Researcher: A phenylalanine sits on a helix in this site, with a tyrosine next door and leucines, isoleucines and a methionine around the rest of the surface. The target is a predicted aconitase subunit 2 from Desulfoluna, and the starting design is a three-helix minibinder of 66 residues.

Target: MNIKGHTIKDGCVEGEALVLTMPFSFLGDFDLTTGRINDLHDQAGASISGKILVFPSGRGSTTGALIGFYACLFKTGPLGMIVREAEPVIAITAVMNNIPMMDRLDIDPLAVIRTGDWVRLDASNRVVAVEKKMALREAG

Starting binder: MYRELARKYVKYEKALDEYFEKNGSLDDSEEVQRLAKKLKEVMEELFEAKLTLEEIIELIEDIESQ

The two are predicted to dock like this:
Amino acid sequence: MNIKGHTIKDGCVEGEALVLTMPFSFLGDFDLTTGRINDLHDQAGASISGKILVFPSGRGSTTGALIGFYACLFKTGPLGMIVREAEPVIAITAVMNNIPMMDRLDIDPLAVIRTGDWVRLDASNRVVAVEKKMALREAG
Amino acid sequence: MYRELARKYVKYEKALDEYFEKNGSLDDSEEVQRLAKKLKEVMEELFEAKLTLEEIIELIEDIESQ
Repeated sequence: MNIKGHTIKDGCVEGEALVLTMPFSFLGDFDLTTGRINDLHDQAGASISGKILVFPSGRGSTTGALIGFYACLFKTGPLGMIVREAEPVIAITAVMNNIPMMDRLDIDPLAVIRTGDWVRLDASNRVVAVEKKMALREAG
Repeated sequence: MYRELARKYVKYEKALDEYFEKNGSLDDSEEVQRLAKKLKEVMEELFEAKLTLEEIIELIEDIESQ
């Protein structure tokens, strides 16, 4: 399944999706040193490290960009990000740290991507490719 | 000492916010590249500061409240 959208930060990455149903802030919603989501979020304890992080929006605090930068220095940050609509802080975080990112997809990413799906985020060509587990039709 | 560094953080982060609000993106323009480089340098200096993360956050929030 290929979904078109808007590029926030170019680049092409692929990996396992981690889907959050609540707004996400680098400041308040994860542990900078472990990369794990805090207890009050819907994916509490899950690691964002190396994931294609999918969430509805950022939660605006200017210090979120600072914490996102530190996450990248600690190597606990996400491989890429997909949101419904970016706000400035999360967009700055993506650009500052060269994290490929897209928003305003033609199909709501939270409706079609599930945690564990394999996602290719090709922000340079404005395409998100979603592989729903094994391509069973092709294999069988 | 660290207050001036926090002022720079707010200055450059706000400039990027305004650019994003006006243009809908942070493109490869020279203006975005300049601001991003300056902000990154400030963030690196803050990372090496002899302050806890909580102290840095409080300092930035105090400057924003002025």

Modeller: All the structures and outcomes here are computed predictions, and none has been tested by experiment. Each mutant is compared with the baseline, meaning the best design so far.

Researcher: What do K40→I and M43→I, both in the binder's second helix, do?

Modeller: That mutant ranks worse. Binder K40 lies against target F69 and M96, whereas isoleucine reaches only F69. At position 43, isoleucine keeps target L66 and F69 but loses A65. Shorter, branched side chains may lack the reach needed here, though either change could be responsible.

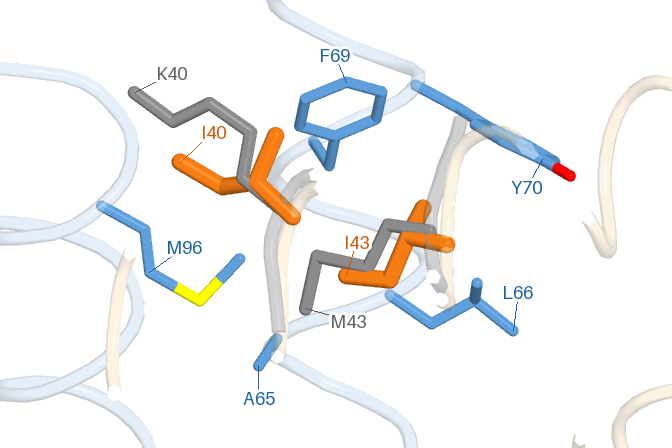
Binder changes K40→I and M43→I, with old side chains gray and new ones orange, beside target A65, L66, F69 and M96 in blue. Throughout, dashed lines are the polar contacts of just the one model drawn; only those that persist from model to model count as bonds in the text.

Researcher: How about L16→I in the first helix with I56→M in the third?

Modeller: The ranking hardly moves, so the baseline stays. Position 16 meets target I92 with either isomer. Binder I56 only grazes target L66 and Y70, while methionine settles against Y70. That gain may be offset elsewhere, as binder E13, D17 and I57 lose target I92, P88 and L27, respectively.

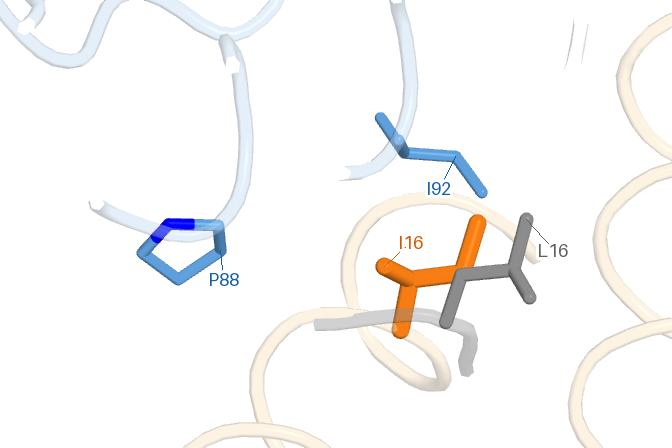
Binder L16→I beside target P88 and I92.

Researcher: And M43→W, together with E64→Q in the third helix?

Modeller: It ranks about level, and neither change is kept. Tryptophan retains target A65, L66 and F69 and extends to M96 and N97, but binder K40 loses M96. There seems to be room for a large ring, without a clear benefit. Glutamine at 64 preserves the hydrogen bond to target T62, so that bond appears not to need a charge.

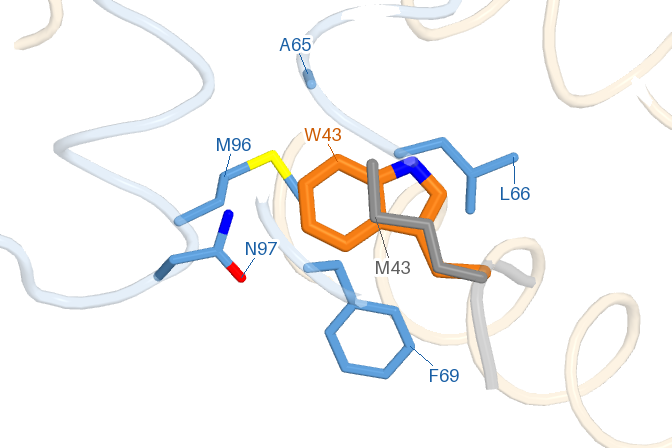
Binder M43→W with target A65, L66, F69, M96 and N97.

Researcher: What happens with D17→S in the first helix and F47→V in the second?

Modeller: This mutant ranks better, and both changes enter the baseline. Serine touches target P88, as aspartate does. Binder F47 rests on target Y70, L73 and F74, with a backbone hydrogen bond to Y70. Valine gives up that bond and F74, keeps Y70 and L73, and picks up F69, while binder L26 loses target A91. A compact hydrophobic group may fit better beside the target's rings, but I cannot separate its effect from the serine's.

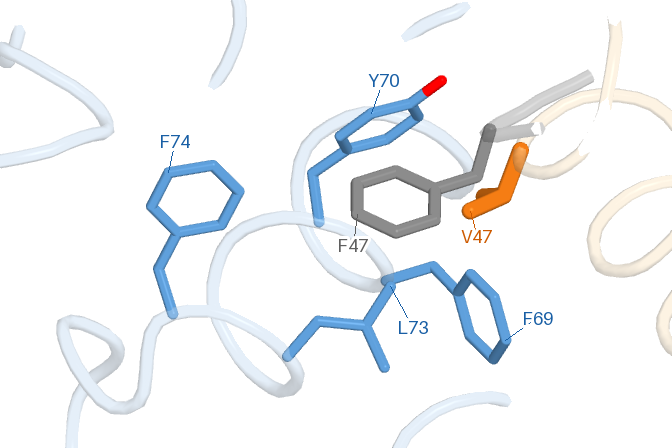
Binder F47→V among target F69, Y70, L73 and F74.

Researcher: What about L46→Y in the second helix plus I57→L in the third?

Modeller: The pair ranks worse. Binder L46 skims target L66 and Y70, and tyrosine merely skims Y70. At 57, leucine holds target I67 but trades L27 for T63. Elsewhere, binder L26 regains target A91 and binder E44 loses target F69. The cost could come from altered branching at 57 or from accommodating a hydroxyl at 46.

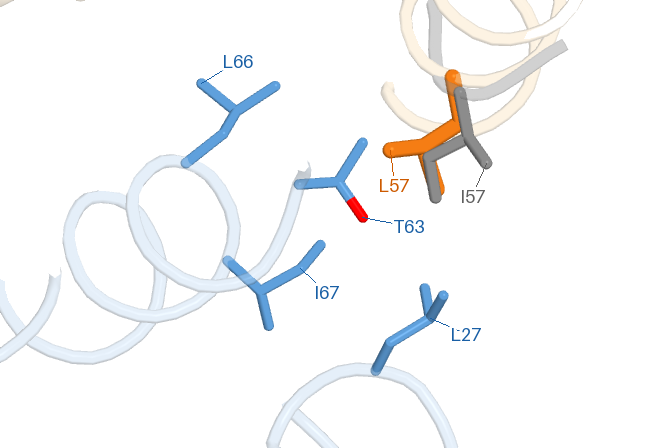
Binder I57→L near target L27, T63, L66 and I67.

Researcher: Suppose the changes are L16→Q and I57→Y.

Modeller: Then the design ranks far worse. Glutamine still meets target I92, but puts a polar amide where leucine offers hydrocarbon. Tyrosine at 57 keeps target L27 and exchanges I67 for T63. Binder I56 and I60 gain target L66 and T62, respectively, without rescuing it. Poorer hydrophobic packing on the target's isoleucines is a plausible cause.

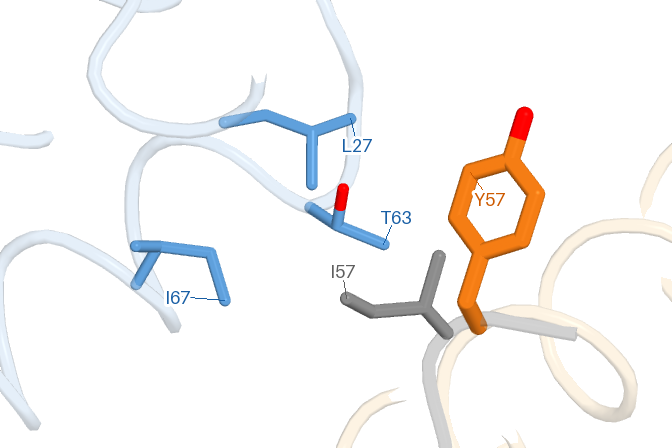
Binder I57→Y beside target L27, T63 and I67.

Researcher: How do M43→L and V47→L fare?

Modeller: They rank worse than the baseline. Binder M43 now spans target A65, L66, F69 and M96, and leucine misses A65. Leucine at 47 keeps target Y70 and L73 but loses F69. Binder Y9, A36 and E44 also part from target T63, M96 and F69, respectively. Isoleucine at 43 misses A65 too, which suggests that reach matters there.

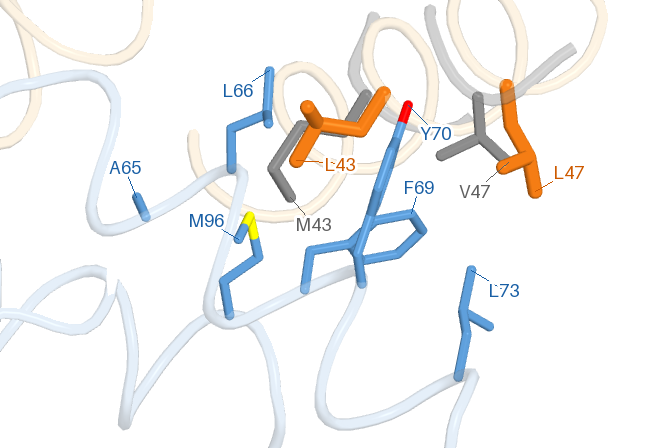
Binder M43→L and V47→L with target A65, L66, F69, Y70, L73 and M96.

Researcher: And A36→Q in the second helix with L53→F in the third?

Modeller: There is no real difference in rank, and the baseline stands. Glutamine touches target M96 just as alanine does. Phenylalanine at 53 adds target L32 to I67 and Y70, but binder I57 loses target L27 and binder S17 loses target P88. The larger ring seems to redistribute the packing without improving it.

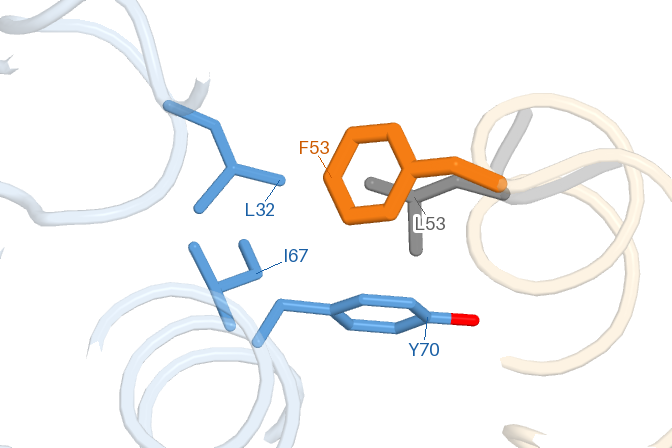
Binder L53→F near target L32, I67 and Y70.

Researcher: What comes of Y9→M and F20→Q, both in the first helix?

Modeller: That mutant ranks far worse. Binder Y9 hydrogen-bonds to the backbone of target T62 and L66; methionine stays against both residues without those bonds. Binder F20 covers target I8, A86, E87, P88 and A91. Glutamine makes a hydrogen bond to the A86 backbone but packs only against P88. Both losses probably matter, in unknown proportions.

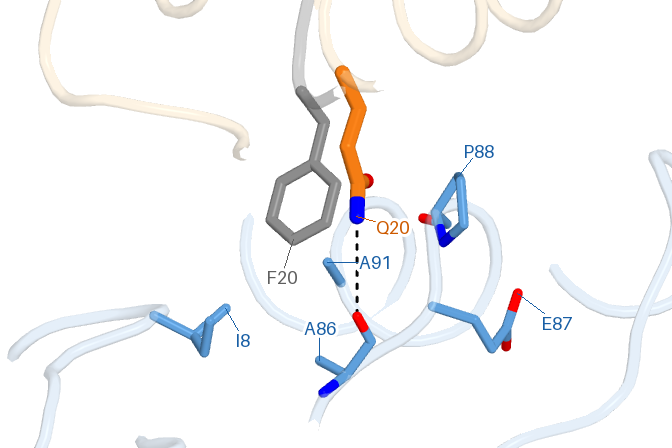
Binder F20→Q with target I8, A86, E87, P88 and A91.

Researcher: What if F20→N is paired with V47→W?

Modeller: It also ranks far worse. Asparagine only brushes target P88 and A91, leaving most of the phenylalanine's patch uncovered. Tryptophan at 47 touches target Y70, L73 and F74 and misses F69, much like the original binder F47. Binder Y9 loses target T63 as well. A small polar residue at 20 and bulk at 47 could each contribute.

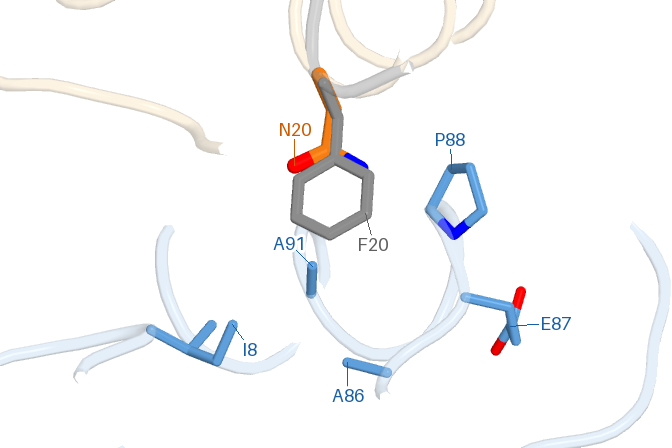
Binder F20→N beside target I8, A86, E87, P88 and A91.

Researcher: How does L46→V with V47→L compare?

Modeller: It ranks about the same and is not carried forward. Valine at 46 makes firmer contact with target L66, while leucine at 47 holds target F69 and L73 but loses Y70. Binder L53 gains target L66, binder I57 gains target T63, and binder E44 loses target F69. Since V47→L is tolerated here, M43→L may explain the earlier decline, although L46→V could be compensating.

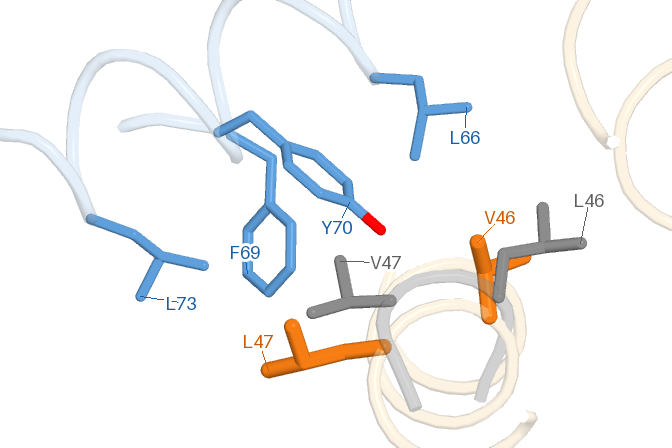
Binder L46→V and V47→L among target L66, F69, Y70 and L73.

Researcher: And Y9→L with E21→L, in the first helix?

Modeller: The result ranks worse. Leucine at 9 retains target L66 but loses T62, T63 and the backbone hydrogen bonds. Position 21 touches target P88 either way. That points toward the missing tyrosine, whose hydroxyl can bond to backbone groups as leucine cannot, though the change is not isolated.

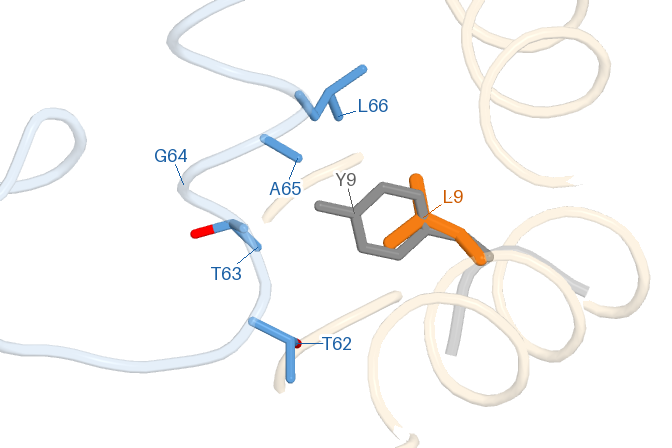
Binder Y9→L beside target T62, T63, G64, A65 and L66.

Researcher: What do A36→K and L46→F in the second helix give?

Modeller: A design that ranks better, so both join the baseline. Binder A36 touches only target M96, while lysine reaches V95 too, plausibly using the hydrocarbon part of its chain. It also comes near target K9, a normally unfavorable pairing of like charges. Phenylalanine at 46 only grazes target L66 and Y70, as leucine does, so its contacts explain little. Binder L53 gains target L66, and binder S17 loses target P88. Neither change can take sole credit.

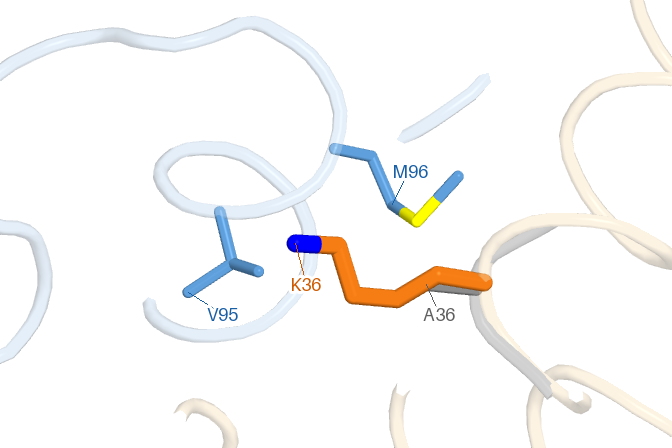
Binder A36→K next to target V95 and M96.

Researcher: What about E13→V and F20→S in the first helix?

Modeller: Together they rank worse. Valine at 13 keeps target T62 but loses I92. Binder F20 covers target I8, A86, P88 and A91 in this baseline, whereas serine makes no lasting contact, presumably being too small and polar. Binder M43 and L53 also lose target A65 and L66, respectively.

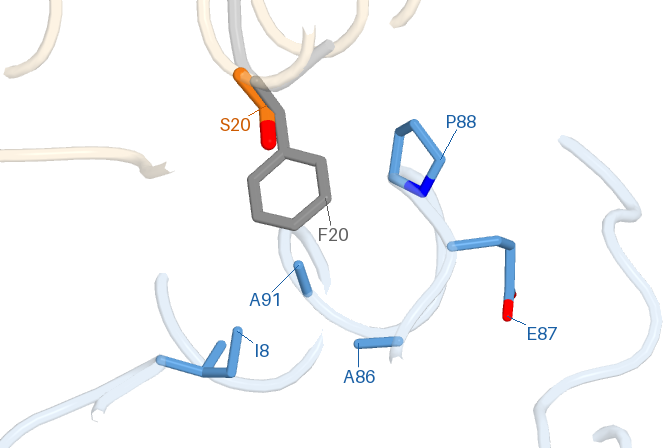
Binder F20→S with target I8, A86, E87, P88 and A91.

Researcher: How does F20→M do alongside L39→F in the second helix?

Modeller: This one ranks worse as well. Methionine is hydrophobic, yet retains only target A91 from the ring's patch. Phenylalanine at 39 adds target A65 and I92 to the leucine's M96 contact, while binder M43 loses A65 and binder I57 loses target L27. I infer that position 20 needs a broad shape as well as hydrophobicity.

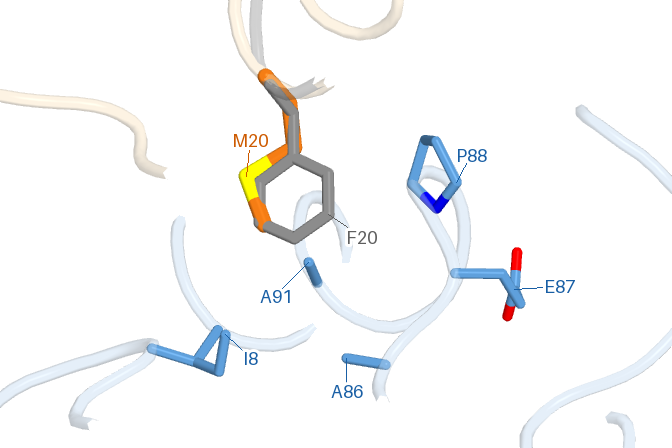
Binder F20→M near target I8, A86, E87, P88 and A91.

Researcher: And L39→F with E58→N in the third helix?

Modeller: Its rank is essentially unchanged, so the baseline remains. Position 58 has no persistent target contact with either residue. Binder F39 again reaches target A65, I92 and M96 as binder M43 gives up A65, and binder S17 regains target P88. With L39→F tolerated here, F20→M is the likelier cause of the previous decline.

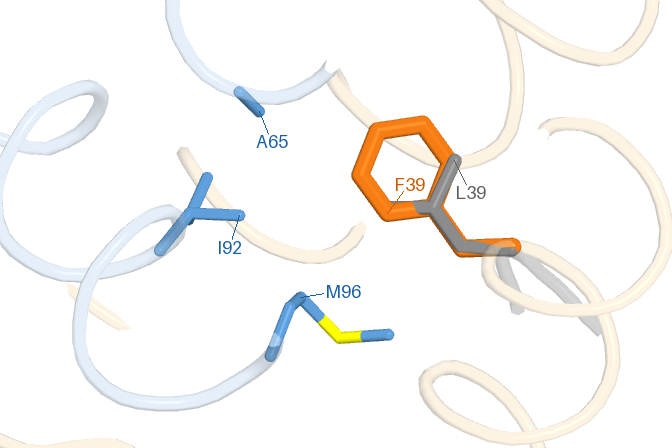
Binder L39→F among target A65, I92 and M96.

Researcher: Which design is best overall?

Modeller: The one carrying D17→S, A36→K, L46→F and F47→V. It ranks far better than the start, and its interface is predicted with confidence.

Final binder: MYRELARKYVKYEKALSEYFEKNGSLDDSEEVQRLKKKLKEVMEEFVEAKLTLEEIIELIEDIESQ

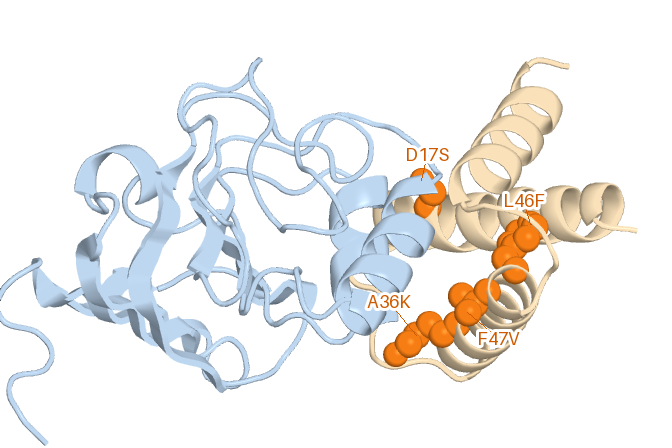
The whole final complex, with the target pale blue, the binder pale orange and side chains that differ from the start as orange spheres.

Researcher: So what does this target want from a binder?

Modeller: The predictions favor a largely hydrophobic face, with hydrogen bonds around target T62. On the binder's first helix, that means F20 spread over target I8, A86, P88 and A91, Y9 bonded to the backbone of target T62 and L66, and leucine or isoleucine at 16 against target I92.

On the second helix, they favor methionine at 43, or equally tryptophan, spanning target A65, L66, F69 and M96, and a compact valine at 47 against target F69, Y70 and L73. Binder K36, lying on target V95 and M96, is favored together with F46. On the third, they favor I57 against target I67, and glutamate or glutamine at 64 bonded to target T62.

The changes to avoid are removing the ring at 9 or 20, making 16 polar, shortening 43 to leucine or isoleucine, putting a large aromatic at 47, and replacing I57 with leucine or tyrosine. Because every mutant pairs two changes, each of these preferences remains an inference.